# Tuning an antibody Fv against an AraC/XylS-type helix-turn-helix protein

The starting design was an antibody Fv modelled against a basic, largely helical surface of an HTH araC/xylS-type domain-containing protein from Lachnoclostridium sp. An169.

Target: MLDIMNYIFENYQNITLRRIARHFGYSEPYLCSFFQEETHSTFSKIIRDFRIKQAEKLLQTTDLKLNEICDSIDYSDVTHFIRDFKKQYGSTPIKYRKQFS

Starting design: VH: EVQLQESGPSLVKPSQTLSLTCSVTGDSITEDIDSWIRKFPGNKLEYMGYILYDGSTDYHPSLKSRISITRDTSKNQYYLQLNSVTTEDTATYYCASDDDMVWGAGTTVTVSS VL: DIVLTQSPATLSVTPGDSVSLSCRASQSVDDDLHWYQQKSHESPRLLIKYASTLESGIPSRFSGSGSGTDFTLSINSVETEDFGMYFCQQSLESIATFGGGTKLEIK

Here is the predicted structure of the unmutated complex.
């Protein structure tokens, strides 16, 4: 449990359910059930939340443009990034960054 | 608070170009996803497309051949251009802020000879 | 394209009744489903965002539930000001889609 979450933490930029399954010796269906039971969430949502949290830190600590942030956190679509960020933090990335200037 | 207001003609002839303006106050259009949405007679809603903070756009697949969304950041306005209109384009047109999930008041456009 | 089907098309009720409006998606939209109210001659007003989050300033008699493909907007004890059109919207795709609407009218 904790080991799986730490592995995700350290590898979030290029992690897949299959990679976790191979690393820990589990089946993918078992891992899906595990995430649902332990976190009430899916693997995809956990990774998305990690990526958005990293974006929040980059918005506060750097002057990177949104497309550069997307590249850094492995988001391919800026529109999805903006929407996911707003869902989690309540405002768009640009408005959020302004709160700290 | 953000406010949006549509302006433009209420009547357009078939085959002409429909041009509408959205004037935005209370927030900068360069900080939002800014969209156009229309409501047909019979209450069907269609999301026509958007313009992002950096000026990039995307459009409903059925409209891509004749729609253009542009902006003037110095006026805090963005625009809809719909070419080659037919009577099927008769609708109430709204501009909207996707970030704030707020709509303008709407402007009704009739396409008729 | 994600198709949203709202039912019923019309609900006729007396003030004080409690009602539920349905929105069904042709494929999962997770919780990226929103509810709007539109009264005559007004612009749409957001009621519920992300399936169940009540928008600030909206009366608590409104609530939303569901995830995936089946969603419900509930109005507990309808008031006269609640009559009008109700639309669901999905925002999972960049180009959003809307349901056909449910008209709530006085019996």
């Amino acid at each position: 449990m904790l080991d799986i979450m730490n592995y995700i933490f350290e590898n979030y930029q290029n992690i897949t359910l299959r990679r976790i399954a191979r690393h820990f010796g589990y089946s993918e269906p078992y891992l899906c059930s595990f995430f649902q039971e332990e976190t009430h969430s899916t693997f995809s949502k956990i990774i998305r939340d990690f990526r958005i949290k990293q974006a929040e830190k980059l918005l506060q600590t750097t002057d990177l443009k949104l497309n550069e942030i997307c590249d850094s956190i492995d988001y391919s679509d800026v529109t999805h990034f903006i929407r996911d960020f707003k869902k989690q933090y309540g405002s768009t990335p640009i408005k959020y960054r302004k709160q700290f200037s | 608070e953000v406010q949006l207001q549509e302006s433009g003609p209420s009547l357009v002839k078939p085959s002409q170009t429909l041009s509408l303006t959205c004037s935005v106050t209370g927030d900068s259009i360069t900080e939002d996803i800014d969209s156009w949405i229309r409501k047909f007679p019979g209450n069907k809603l269609e999301y026509m497309g958007y313009i992002l903070y950096d000026g990039s756009t995307d459009y409903h697949p059925s409209l891509k051949s004749r729609i253009s969304i542009t902006r003037d950041t110095s006026k805090n306005q963005y625009y809809l251009q719909l070419n080659s209109v037919t009577t099927e384009d008769t609708a109430t047109y709204y501009c909207a802020s996707d970030d704030d999930m707020v709509w303008g008041a709407g402007t009704t456009v009739t396409v008729s000879s | 394209d994600i198709v949203l089907t709202q039912s019923p098309a019309t609900l006729s009720v007396t003030p004080g009744d409690s009602v539920s409006l349905s929105c069904r998606a042709s494929q999962s939209v997770d919780d990226d489903l929103h509810w709007y109210q539109q009264k005559s001659h007004e612009s749409p007003r957001l009621l519920i965002k992300y399936a169940s989050t009540l928008e600030s300033g909206i009366p608590s008699r409104f609530s939303g539930s569901g995830s995936g493909t089946d969603f419900t907007l509930s109005i507990n004890s309808v008031e006269t000001e609640d009559f009008g059109m109700y639309f669901c919207q999905q925002s999972l795709e960049s180009i959003a889609t809307f349901g056909g609407g449910t008209k709530l009218e006085i019996k």

Binder residues are marked HC (heavy chain) or LC (light chain), and numbering is sequential along each chain.

HC Asp27, Glu31, Asp99 and Asp100 formed salt bridges across target Lys86, Lys95 and Lys98, while LC Asp31 and Asp32 paired with target Lys87. HC Tyr53 covered a hydrophobic patch of target Leu66, Val78, Ile82 and Ile94. All structures and binding effects here were computed, not measured.

## 1. HC Leu52Gln

The predicted effect of HC Leu52Gln was negative. The CDR-H2 leucine had only grazed target Thr79, and the mutant could not be placed reliably, so the contacts did not explain the loss.

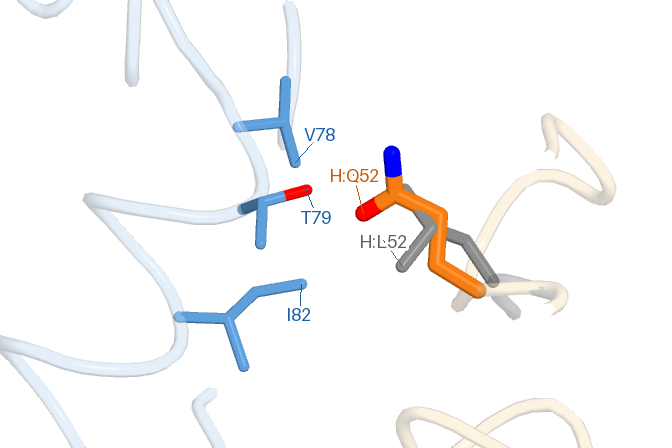
HC Leu52Gln laid onto the earlier pose, with the old side chain gray, the new one orange, and target Val78, Thr79 and Ile82 blue. These views use one predicted model apiece and draw its polar contacts as dashes; a bond that most other predictions lack is treated as absent in the text.

## 2. LC Asp32Phe and LC Tyr50Asp

Together, LC Asp32Phe and Tyr50Asp left predicted binding about the same and were not kept. LC position 32 traded its salt bridge to target Lys87 for packing against target Asp84, while LC Asp50 lay against Lys87 as the tyrosine had. HC Asp100 gained a bridge to target Lys86, and HC packing replaced a hydrogen bond at target Thr79. Gains and losses may have cancelled.

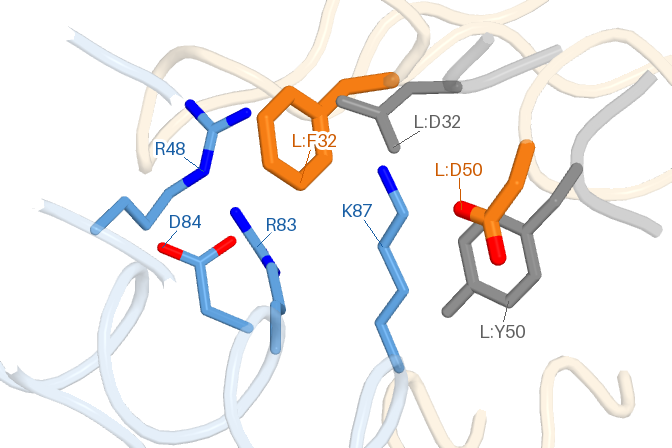
LC Asp32Phe and Tyr50Asp with target Arg48, Arg83, Asp84 and Lys87.

## 3. LC Glu93Thr

LC Glu93Thr made little difference to the calculation, and glutamate stayed. Both versions of this CDR-L3 residue made a backbone hydrogen bond to target Arg83, which probably explains why the side chain mattered little.

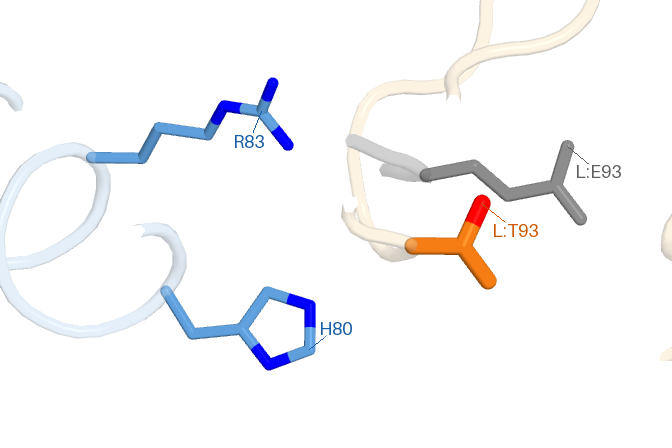
LC Glu93Thr with target His80 and Arg83.

## 4. HC Tyr50Lys

HC Tyr50Lys was disfavored by the calculation. The CDR-H2 tyrosine had hydrogen-bonded to target Thr79, whereas the mutant had no dependable pose. A flexible cation may be a poor substitute for a hydroxyl held on a rigid ring.

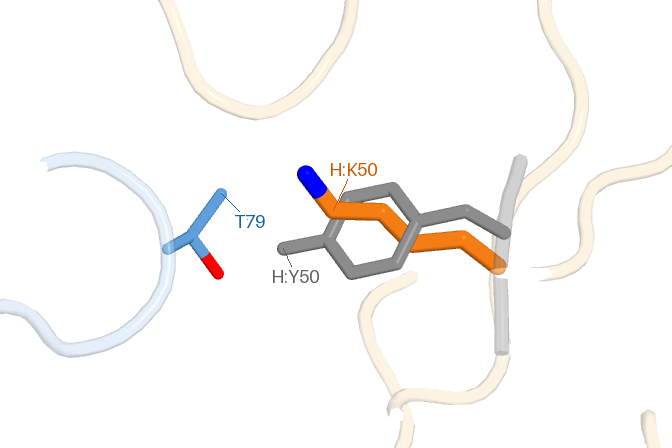
HC Tyr50Lys with target Thr79.

## 5. HC Ile33Asp

With HC Ile33Asp, the modelled interaction got weaker. The CDR-H1 isoleucine had rested against target Ile82. The new geometry was uncertain, but burying a carboxylate against a hydrocarbon side chain would likely be costly.

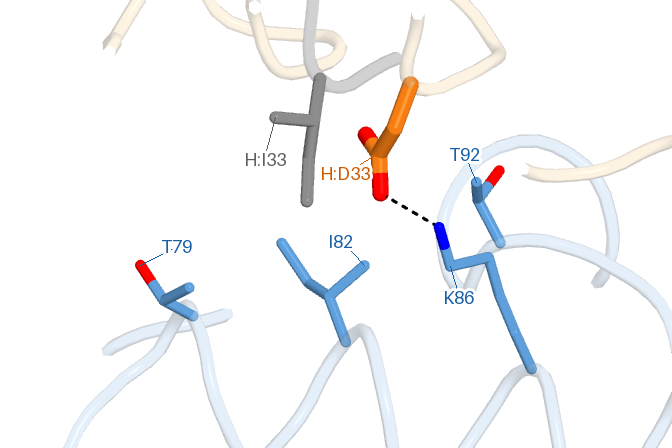
HC Ile33Asp with target Thr79, Ile82, Lys86 and Thr92.

## 6. HC Glu31Gln and HC Asp98Gln

Combining HC Glu31Gln and Asp98Gln made the Fv less likely to bind, by the model. HC Glu31 had bridged to target Lys98 and lain along Ile94 and Lys95, while HC Asp98 had a backbone hydrogen bond to target Lys86. No trustworthy pose emerged. Losing negative charge against a basic surface plausibly hurt, though the pair could not apportion blame.

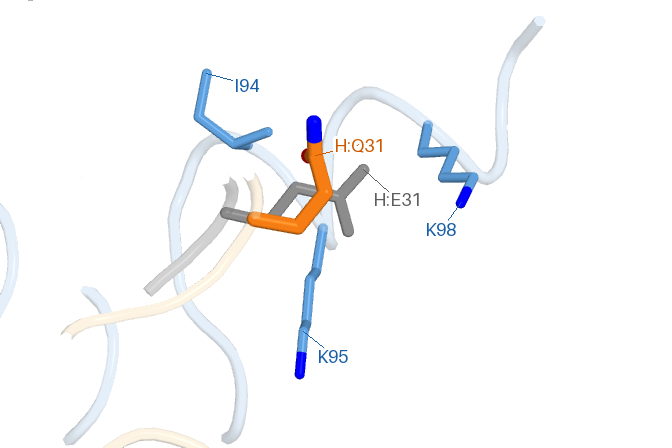
HC Glu31Gln with target Ile94, Lys95 and Lys98.

## 7. HC Asp98Gln

Alone, HC Asp98Gln also had a negative predicted effect, leaving the starting Fv as the best design so far. The mutant's placement was unresolved. Glutamine could in principle keep a backbone bond, so the loss suggests that charge or shape mattered at this CDR-H3 position.

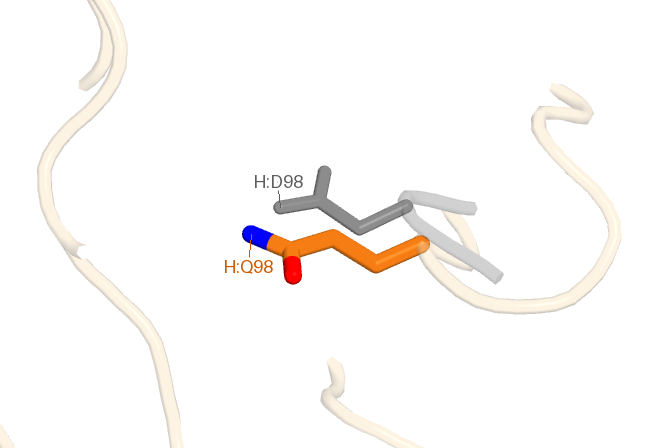
HC Asp98Gln, with no target residue near enough to draw.

## 8. HC Asp98Glu

HC Asp98Glu strengthened the modelled interaction and was carried forward. Glutamate kept the backbone bond to target Lys86 and added packing and a salt bridge with target Arg83. HC Tyr50 also settled against target Thr79. Since the similarly sized glutamine had been disfavored, the benefit probably required length and negative charge together.

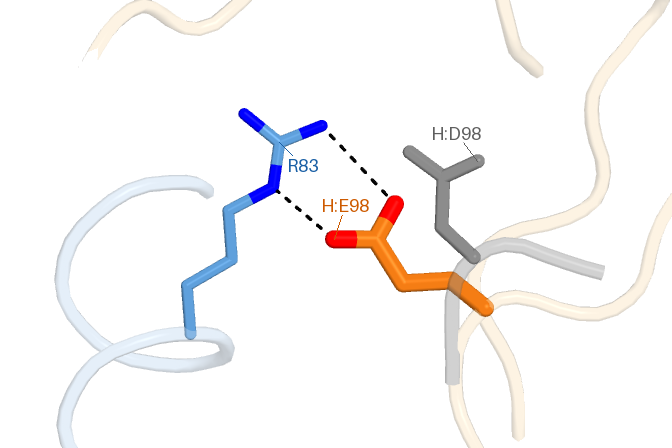
HC Asp98Glu with target Arg83.

## 9. LC Ser94Lys

The calculation favored LC Ser94Lys, which joined HC Glu98 in the best design so far. Serine had offered only a backbone hydrogen bond to target Arg83. Lysine retained it, stretched along target Asp77, Thr79 and His80, and formed a salt bridge with Asp77. Reaching this acidic spot apparently outweighed the loss of HC Glu98's backbone bond to target Lys86.

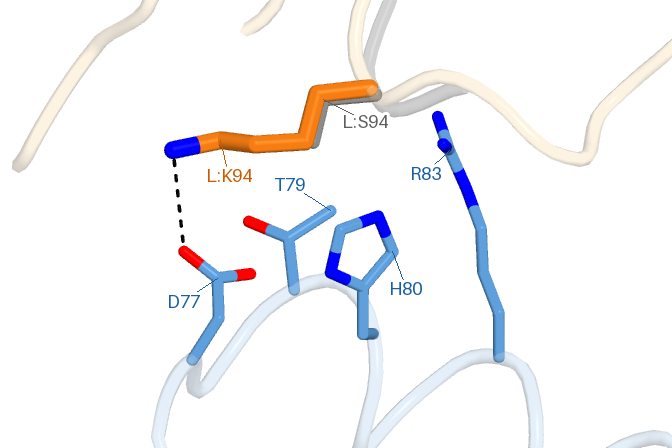
LC Ser94Lys with target Asp77, Thr79, His80 and Arg83.

## 10. HC Glu98Asp and LC Glu93Gly

HC Glu98Asp with LC Glu93Gly weakened the modelled interaction. HC Asp98 still bridged to target Arg83 and regained the backbone bond to target Lys86, but no longer packed against Arg83, which HC Ile33 now touched. LC Gly93 kept its backbone bond. Either the shorter acid or glycine's flexibility could have been responsible.

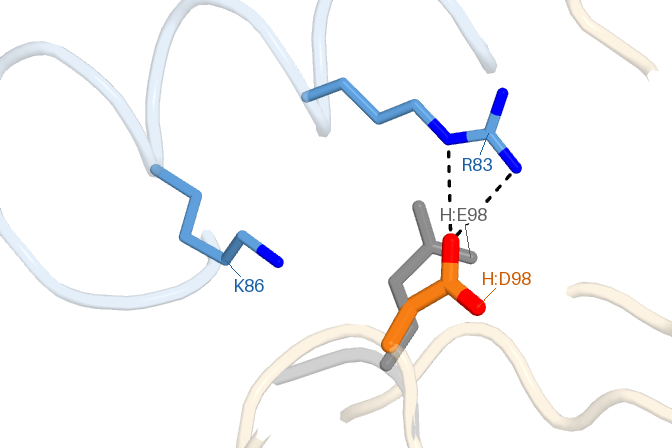
HC Glu98Asp with target Arg83 and Lys86.

## 11. LC Tyr50Lys

LC Tyr50Lys had a strongly negative predicted effect. In the best design so far, this CDR-L2 tyrosine hydrogen-bonded to target Lys86 and leaned on Lys87. The mutant gave no reliable structure, but repulsion from those lysines is a reasonable inference, especially as aspartate had been tolerated here in mutant 2.

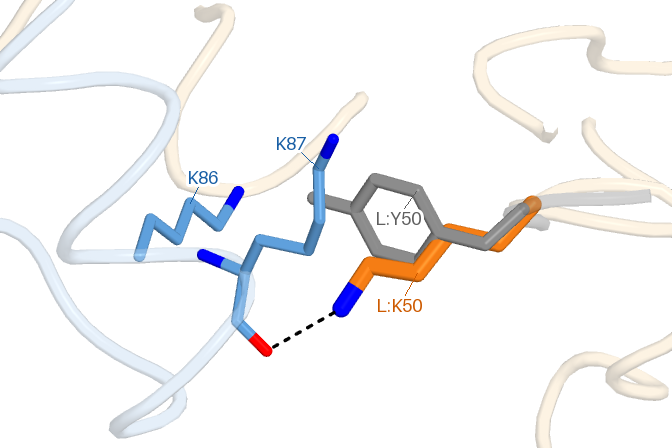
LC Tyr50Lys with target Lys86 and Lys87.

## 12. HC Ser56Lys

HC Ser56Lys was essentially neutral in the model and was not adopted. Neither residue made a persistent target contact from this CDR-H2 position, so the added charge presumably had little to act on.

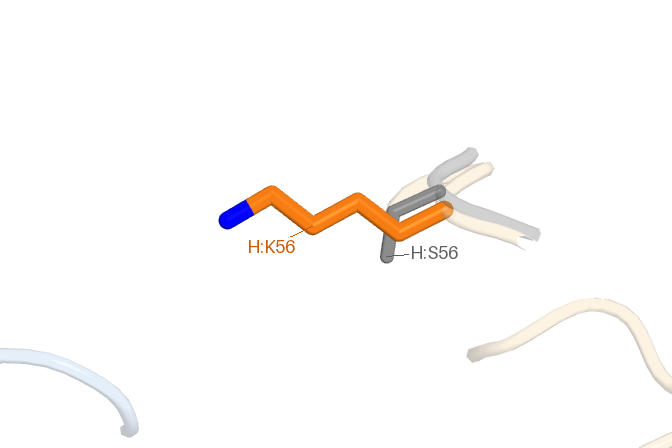
HC Ser56Lys, with no target residue within drawing range.

## 13. HC Ile33Val and LC Lys94Arg

The mutant carrying HC Ile33Val and LC Lys94Arg was less likely to bind, by the model. The smaller valine only brushed target Ile82 and Arg83. Arginine preserved the bridge to target Asp77 but lost lysine's packing, although LC Asp32 gained some against target Lys87. A looser fit at either substituted site could explain the result.

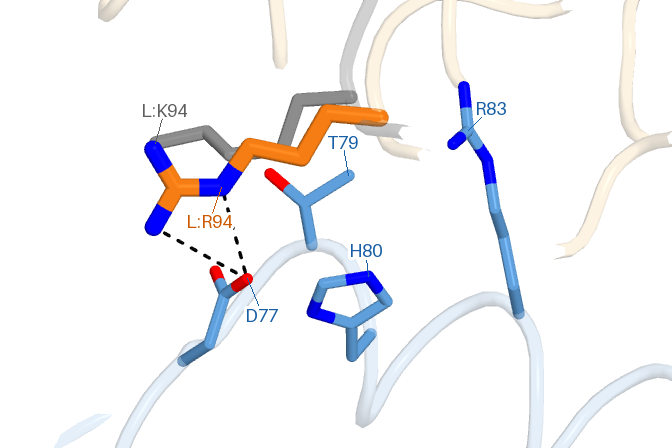
LC Lys94Arg with target Asp77, Thr79, His80 and Arg83.

## 14. LC Ala96Gln

Predicted binding hardly moved with LC Ala96Gln, so alanine remained. Glutamine reached target Arg83 where alanine had made no lasting contact, but LC Leu92 lost its backbone hydrogen bond to target His80, perhaps offsetting the gain.

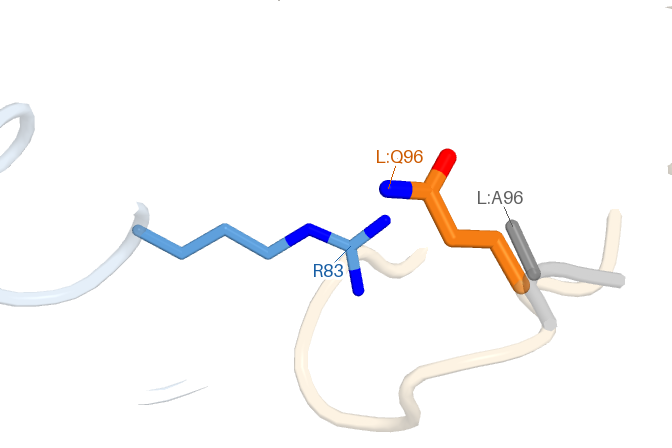
LC Ala96Gln with target Arg83.

## 15. LC Leu92Ser

LC Leu92Ser was neither favored nor disfavored by the calculation and was left out. Serine made the same backbone hydrogen bond to target His80, suggesting that leucine's bulk contributed little.

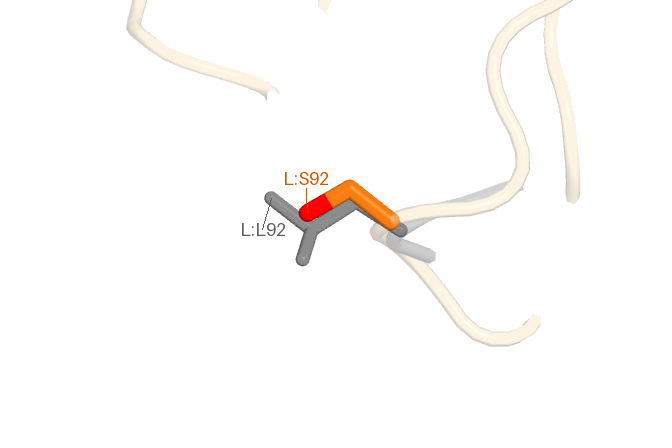
LC Leu92Ser, with no target residue close enough to show.

## 16. HC Tyr53His and LC Asp31Thr

The predicted effect of HC Tyr53His with LC Asp31Thr was positive, and both were kept. Histidine stayed against target Leu66 and Ile94 but gave up Ile82. Threonine replaced the salt bridge to target Lys87 with a hydrogen bond, and LC Leu92 lost its bond to target His80. These contacts did not explain the improvement, and neither substitution was tested alone.

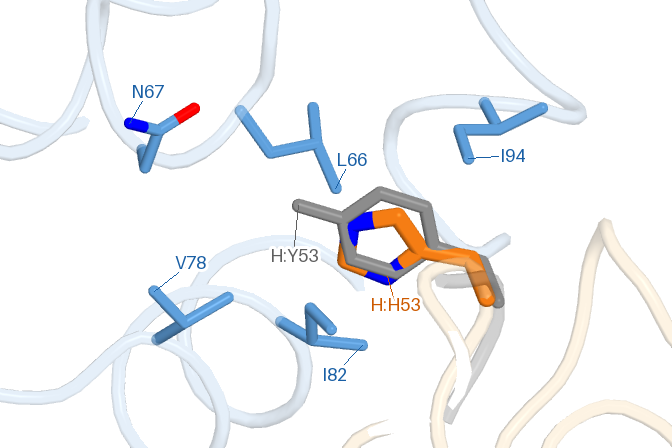
HC Tyr53His with target Leu66, Asn67, Val78, Ile82 and Ile94.

## 17. LC Asp32Asn

LC Asp32Asn left the modelled interaction about as strong, and aspartate was retained. A hydrogen bond to target Lys87 replaced the salt bridge, suggesting that a neutral polar partner sufficed in this part of CDR-L1.

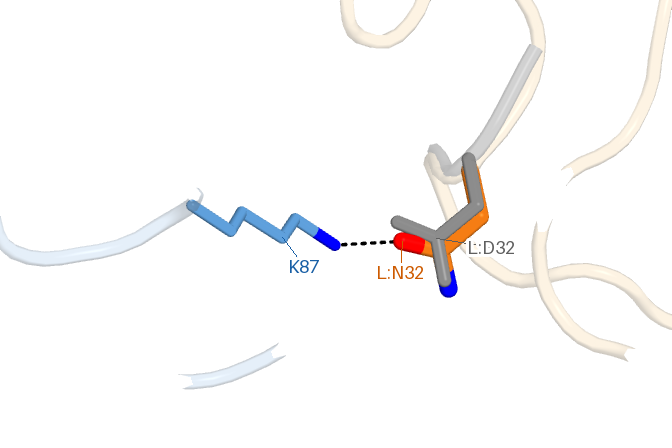
LC Asp32Asn with target Lys87.

## The resulting design and the target's preferences

The best design overall carried HC Tyr53His, HC Asp98Glu, LC Asp31Thr and LC Ser94Lys. By the model it was far more likely to bind than the start, with moderate confidence in its predicted interface.

Final design: VH: EVQLQESGPSLVKPSQTLSLTCSVTGDSITEDIDSWIRKFPGNKLEYMGYILHDGSTDYHPSLKSRISITRDTSKNQYYLQLNSVTTEDTATYYCASEDDMVWGAGTTVTVSS VL: DIVLTQSPATLSVTPGDSVSLSCRASQSVDTDLHWYQQKSHESPRLLIKYASTLESGIPSRFSGSGSGTDFTLSINSVETEDFGMYFCQQSLEKIATFGGGTKLEIK

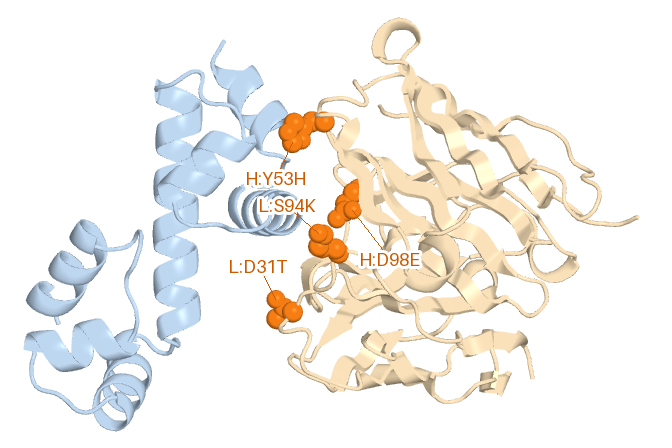
The final complex, with the target pale blue, the binder pale orange and side chains that differ from the start as orange spheres.

The predictions favor matching charge locally: glutamate at HC 98 against target Arg83, and lysine at LC 94 reaching target Asp77, each supplying packing as well as a salt bridge. The favored design also keeps acids at HC 27, 31, 99 and 100 facing target Lys95 and Lys98, though none was varied alone.

Around these, the model prefers isoleucine at HC 33 against target Ile82, leucine at HC 52, and tyrosines at HC 50 and LC 50 bonding to target Thr79 and Lys86, respectively. Histidine at HC 53, over target Leu66 and Ile94, is favored together with threonine at LC 31. Target Lys87 accepts neutral polar partners, and the backbone contacts at LC 92 and 93 allow some side-chain freedom.

The predictions argue against aspartate at HC 33, glutamine at HC 52 or 98, and lysine at HC 50 or, above all, at LC 50 beside target Lys86 and Lys87.